# Editing a minibinder against TcmP

The target is TcmP, the three-Cys-motif partner protein from Prevotella, possibly a single domain of it.

Target sequence: MFYIMAKKDINKHEFSEGTKLKLDIFRQCFREWYPVFVHNPYISHIYVYDMFAGSGKDSVMNPGSPIILFQEARGNNKQYCKALLKENAVGVTFGFNEIVDQKRKVLESNLSDELISCKKQCKEGICPFDKSFYFKSEDFSSLINNRLLNNILANKKMLNLYYLINMVLNKSMTKFF

Starting binder: MHFILEFDKNDEMLRKFAENFAEVLLLLFDDDDDDDDEDKLEEAREMAEEFIRDIREYRRSFPWFYRR

In silico complex, binder last:
Amino acid sequence: MFYIMAKKDINKHEFSEGTKLKLDIFRQCFREWYPVFVHNPYISHIYVYDMFAGSGKDSVMNPGSPIILFQEARGNNKQYCKALLKENAVGVTFGFNEIVDQKRKVLESNLSDELISCKKQCKEGICPFDKSFYFKSEDFSSLINNRLLNNILANKKMLNLYYLINMVLNKSMTKFF
Amino acid sequence: MHFILEFDKNDEMLRKFAENFAEVLLLLFDDDDDDDDEDKLEEAREMAEEFIRDIREYRRSFPWFYRR
């Protein structure tokens, strides 16, 4: 009873049709963006931070942004896994933040399941994503002020790409650029 | 959904593509309820299509970076 109800409570809604369309646009954009950086011999590392990650899937297991990021980062035929294992390959780090601790734990499970399933069919023997996922359950404002802001200030040459749900954070980041 | 994309190389064209992607993402996932705003969603789709066209054209200019 409890985990049946808890699972229903965590994933109580299927994504709306609008949300599904937004996620599909996000998928397509990342699919085109990602190879530009993965195949660039002058880039040593890519960081992708999803600051409102959610649990990773809706009630009927449609993938949210964290699962989409993993799926596209490996590629349809896992072509980017091979690229990431080459000598001097680009490093890739995914940071997922979800303030609701229970949702974060479900996200970790969902990503772990994807990774385990992927490894059962993997021909490479080594997975480039084994140490690529990091999870936090922190207030977004605190996370931005303490980690991402310090990284931006410490590395004036690196471009930090993100978007915000509210105008307050955009104004805060503008003050530091 | 909020995303931060970071890389360790200062390159004007790569920075422009990261900024264009950020603009699409801001339009898709602003602080309003986007599920009910068909005009904003259509604007995001159009901006995403332009972003995708531009990045594919860039990849064609440097095919040795982006061949499978």

All structures and binding outcomes here are computational predictions, and none comes from an experiment.

## The acidic loop and the strand

With D35G in place, the binder is predicted to match the starting sequence, which remains the working design. Binder D35, in an acidic loop, forms a salt bridge with target K22, whereas glycine only grazes that lysine. The charge pair appears dispensable.

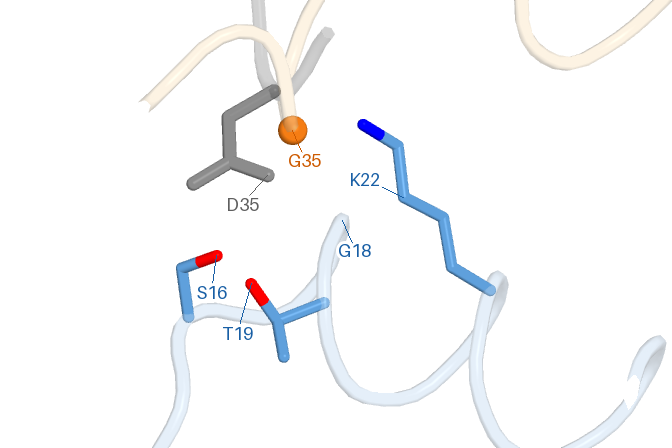
D35G near target G18, T19 and K22, with the old side chain gray, the new one orange and target residues blue. Only one of the repeated predictions is pictured each time, with dashes for its possible hydrogen bonds; a bond that most other predictions lack is treated as absent in the text.

The next design carries H2M/F3S/L28D, and the predicted outcome is a large decline, so it is dropped. Binder H2 makes a backbone hydrogen bond with target M51, strand residue F3 packs against target F26, D50 and S65, and helix 1 residue L28 rests on target K22 and I25. The variant cannot be placed reliably on the target. Making two hydrophobic contacts polar is a plausible cause, though no edit is isolated.

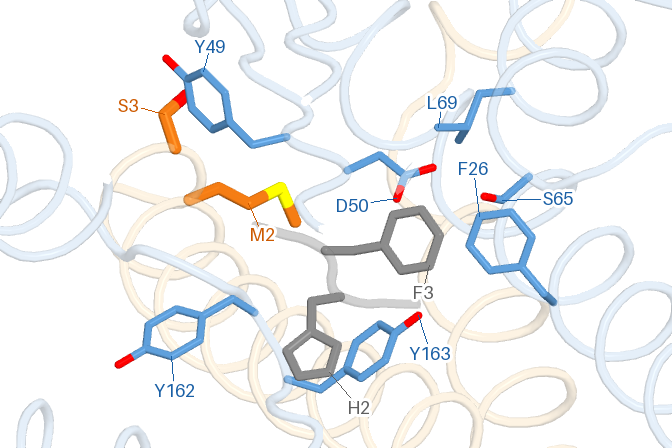
H2M and F3S laid onto the earlier pose, near target F26, Y49, D50 and S65.

## Helix 1 and the C-terminal loop

R15I/A22S/F65I is predicted to make the binder bind better, and this becomes the working design. In helix 1, position 15 has no lasting target contact before or after, and position 22 stays marginal. In the C-terminal loop, F65 only brushes target H39, while isoleucine packs against both H39 and P41. Binder R59 and Y66 also gain hydrogen bonds to the backbone of target E32 and V36, respectively. A better-seated tail may explain the gain, but credit belongs to the set.

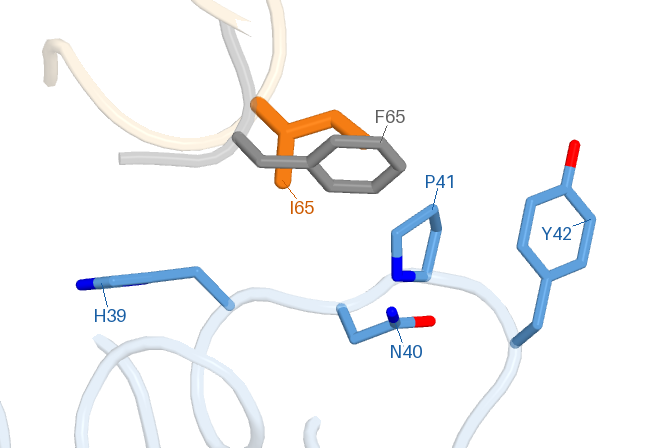
F65I beside target H39, N40, P41 and Y42.

For predicted binding, A18N is beneficial, and it joins the working design. The helix 1 alanine scarcely reaches target W33 and N160. Asparagine packs against W33 and hydrogen bonds to it, suggesting that a modest polar side chain suits a tryptophan, which offers both a flat face and a ring NH.

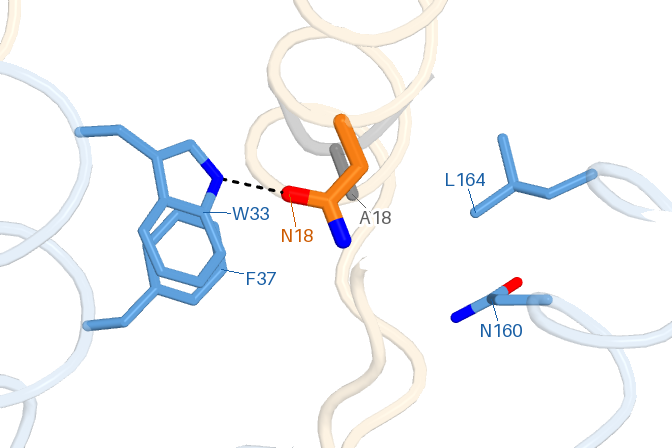
A18N among target W33, F37, N160 and L164.

## Side chains along the strand and both helices

With F3L/F7V/L41I, the binder is expected to perform about as well as the working design, which stays. On the strand, L3 keeps target F26 but loses D50 and S65, and V7 still contacts target F37 and I43. In helix 2, I41 trades target L21 for K22. Neither strand position seems to require an aromatic ring.

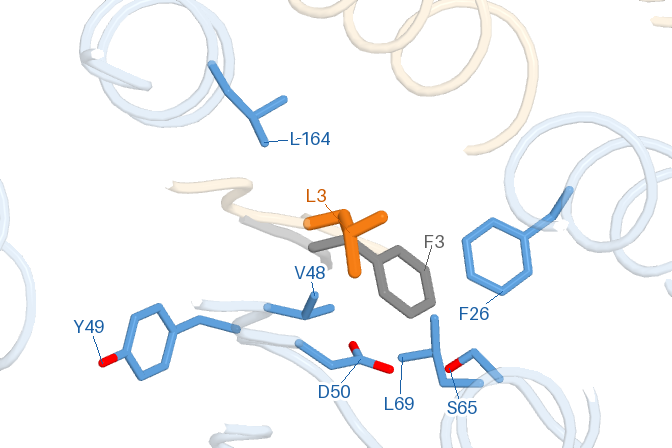
F3L near target F26, V48, D50 and S65.

Another design introduces F7Y/L41R/Y66W. Predicted binding declines, and the edits are discarded. Binder Y7 leaves target F37 and I43 for Y42, while R41 reaches beyond target L21 to G18 and K22, putting like charges close together. W66 adds packing on target P35 but lacks the tyrosine's hydrogen bond to V36, and binder R59 loses its backbone bond too. Any of these could contribute.

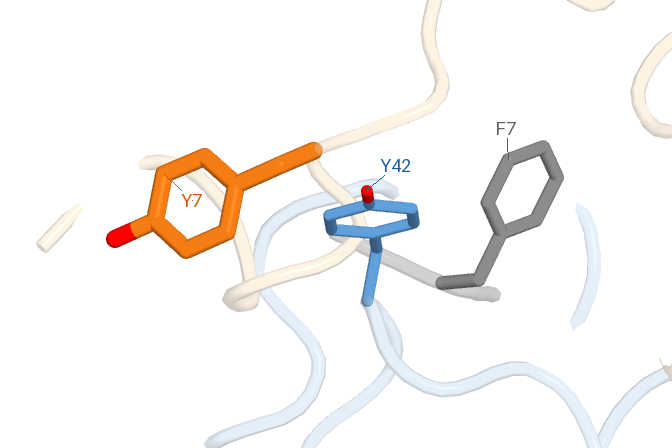
F7Y beside target Y42, with the old binder laid onto the new pose.

L26E makes no real difference to modelled binding and is not kept. This helix 1 leucine lies just within reach of target K171. Glutamate could in principle pair with that lysine, but it forms no lasting contact.

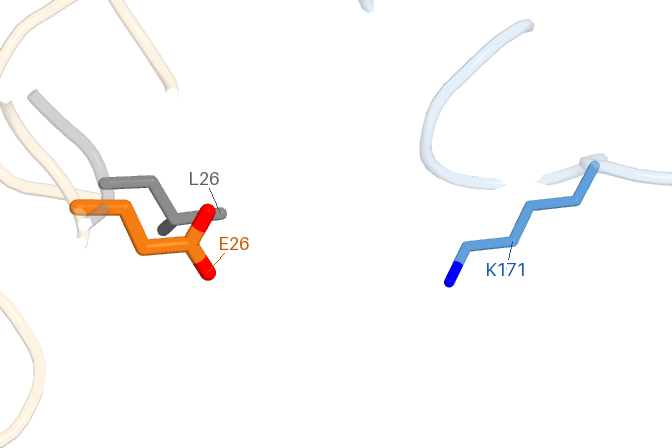
L26E near target K171.

E19R/I52F/I55V is predicted to be strongly detrimental and is left behind. Binder position 19 moves from target Y163 to M167. In helix 2, F52 contacts target Q28, C29 and E32 just as isoleucine does, but V55 loses target W33 and V36, and binder R56 stops packing on E32. The shorter valine may leave a hydrophobic patch uncovered, although crowding by F52 or the charge reversal could also matter.

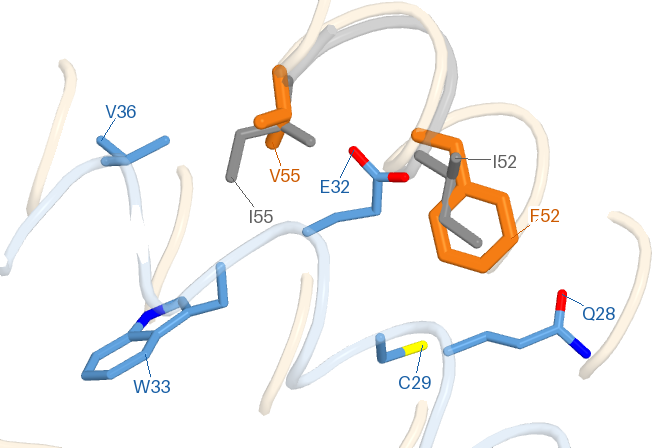
I52F and I55V facing target Q28, C29, E32, W33 and V36.

With F17L, the binder is predicted to stay level with the working design, so F17 remains. Neither side chain at this helix 1 position holds a target contact. New interactions elsewhere, including a salt bridge from binder D30 to target K171, bring no net gain.

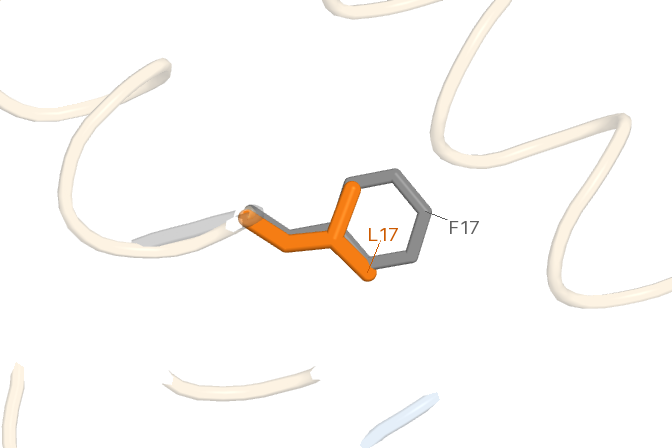
F17L, with no target residue close enough to draw.

## The surfaces around target Y47, F37 and L21

The binder next receives E6F/L14F/Y66F. The computed outcome is a decline, and the design is set aside. F6 keeps the strand's backbone bond to target Y47 and adds packing on M158. In helix 1, F14 spreads from target F37 to V36, N40 and I43. F66, which has no hydroxyl, loses the hydrogen bond to target V36, and binder R59 again loses its backbone bond. The extra packing may not repay these polar losses.

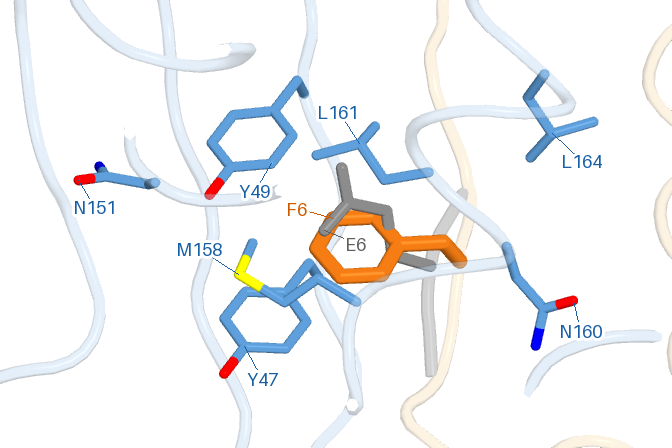
E6F near target Y47, Y49, M158 and L161.

F7V alone is predicted to leave binding much the same and is not adopted. The valine keeps target F37 and gives up I43, while binder F21 gains contact with target F26. A smaller hydrophobic residue seems sufficient at this strand position.

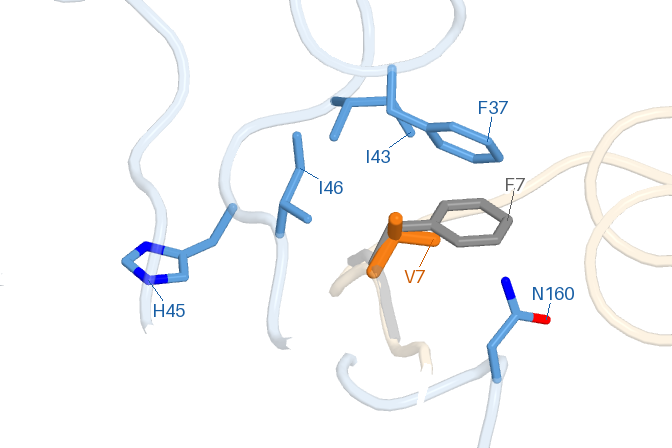
F7V near target F37, I43 and I46.

For modelled binding, K9E/L41M/A48Q is detrimental, so the working design stands. Binder loop residue K9 lies against target Y42, a contact that glutamate largely gives up. M41 adds target K22 to L21. Helix 2 residue Q48 packs on target I25 and C29, which alanine hardly reaches, and hydrogen bonds to Q28, but binder I52 loses C29. The glutamine may displace a useful contact, though the cause remains uncertain.

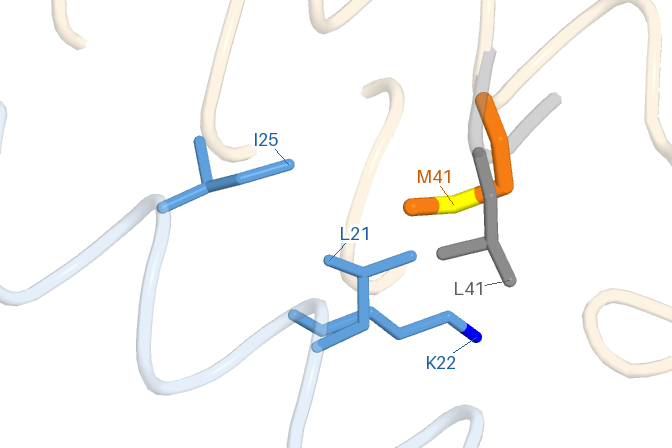
L41M beside target L21, K22 and I25.

With D8S/I55H/Y66L, the binder is predicted to fall far below the working design, which is retained. Serine loses the hydrogen bonds that binder loop residue D8 makes to target S44. H55 hydrogen bonds to target E32 but leaves W33 and V36, and L66 loses the tyrosine's hold on V36. The whole pose shifts, plausibly because several anchors weaken together.

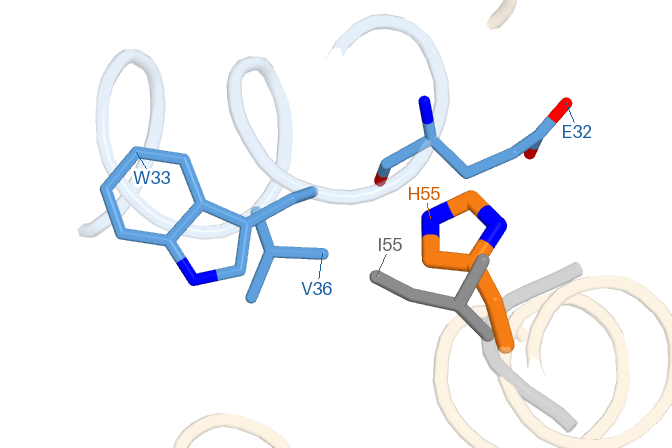
I55H near target E32, W33 and V36.

A further design carries L14M/S22V/L41Y. Predicted binding declines, and it is not carried forward. Binder M14 adds target V36 and I43 to F37, V22 packs on target L164 and M167 where serine makes only slight contact, and Y41 adds target I25 to L21. All three touch more of the target, so the contacts do not explain the loss.

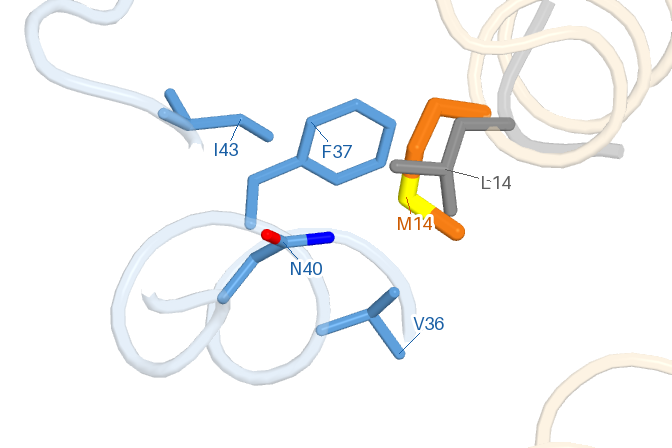
L14M among target V36, F37, N40 and I43.

## The strand pairing and the edges of the interface

E6M/E23D/D35L is expected to make the binder bind no differently and is not retained. Like glutamate, M6 bonds to the backbone of target Y47 and packs on Y47, Y49 and L161, so its charge appears unimportant. Binder position 23 stays clear of the target, and L35 merely skims target K22.

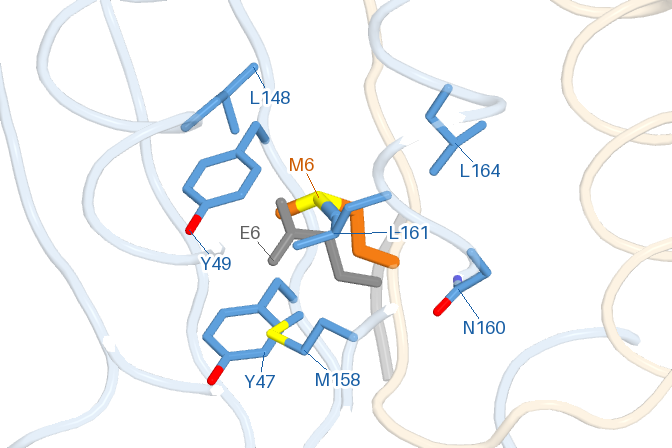
E6M beside target Y47, Y49 and L161.

For predicted binding, D35Q is neutral, and aspartate stays. In the working design D35 no longer holds a target contact, and glutamine only brushes target K22. As with glycine and leucine, the loop seems indifferent to this side chain.

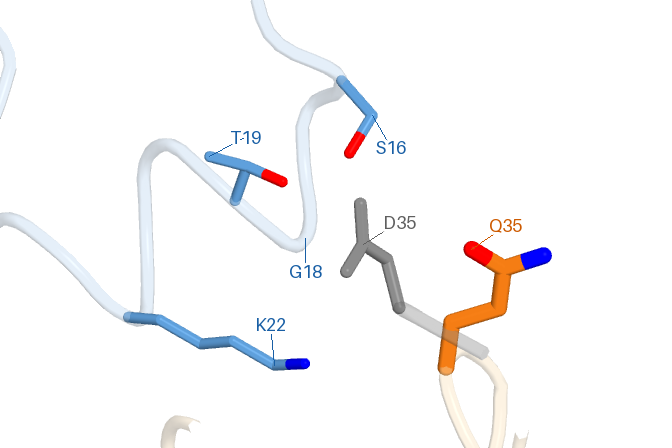
D35Q near target S16, G18, T19 and K22.

With I4Q/N18Y/R45E, the binder is predicted to underperform the working design, which is unchanged. Strand residue I4 packs on target Y49 and bonds to its backbone, and glutamine keeps neither contact. Y18 abandons target W33 for N160, L161 and the backbone of Y162, while helix 2 residue E45 settles against target I25. The pose moves, and the lost Y49 and W33 contacts are reasonable suspects.

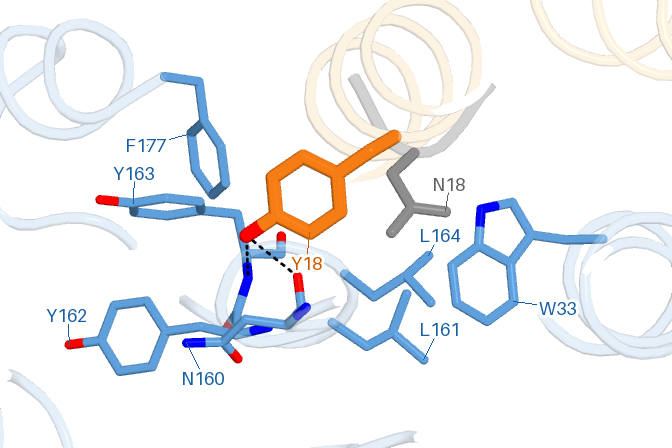
N18Y among target W33, N160, L161 and Y162.

The binder then takes L5P/S22H/I65V. Computed binding shows essentially no change, and the edits are not kept. Proline loses the strand leucine's contacts with target W33 and V48, H22 packs on target Y163, and V65 keeps target H39 but loses P41. The pose shifts, with binder F7 gaining target N40 and Y42. These gains may compensate, so L5 is not necessarily idle.

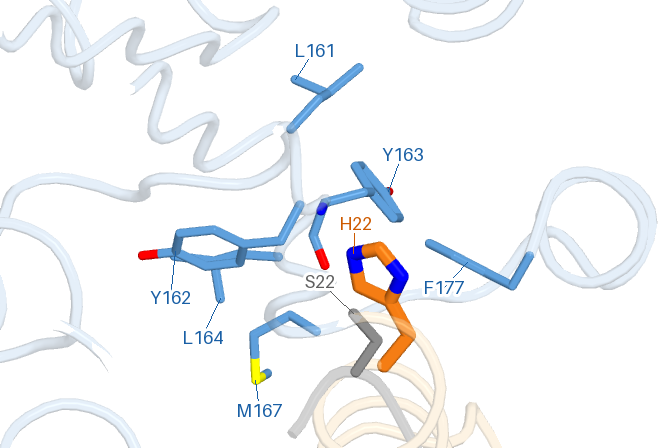
S22H near target Y163, L164 and M167.

## The whole interface

The best design combines R15I/A18N/A22S/F65I. It is predicted to bind far better than the starting binder, with a confidently modelled interface.

Final binder: MHFILEFDKNDEMLIKFNENFSEVLLLLFDDDDDDDDEDKLEEAREMAEEFIRDIREYRRSFPWIYRR

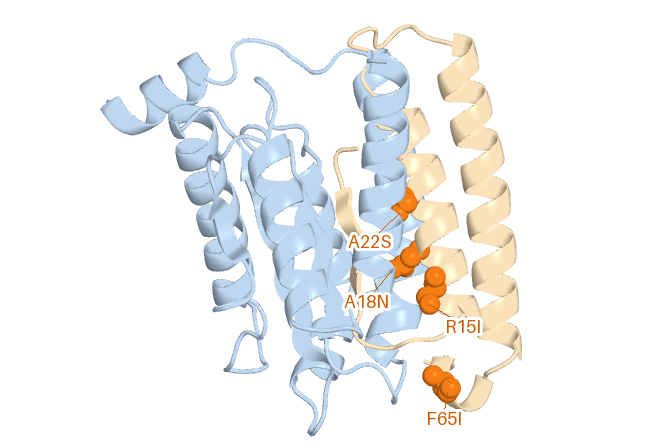
The final complex, with the target pale blue, the binder pale orange and the side chains that differ from the start as orange spheres.

The predictions favor a binder strand that pairs with the backbone of target Y47 and Y49, with hydrophobic side chains at positions 3, 4 and 7 and with D8 bonding to target S44. In helix 1, they favor asparagine at 18 against target W33, the only gain traced to a single edit. Binder F21, never varied, covers target C29, F30 and W33.

In helix 2, the favored arrangement has I55 spanning target E32, W33 and V36, with R56 and R59 forming salt bridges to E32. The tail fares well with a branched hydrophobic residue at 65 against target H39, and with tyrosine at 66 bonding to the backbone of target V36.

The predictions argue against replacing binder I55 or Y66, making positions 3, 4 or 28 polar, or putting longer or bulkier side chains at 14 and 41, although each warning rests on combined edits. Binder positions 17, 26 and 35 tolerate the changes tried without gaining from them. Simply touching more of the target is no guarantee of better predicted binding.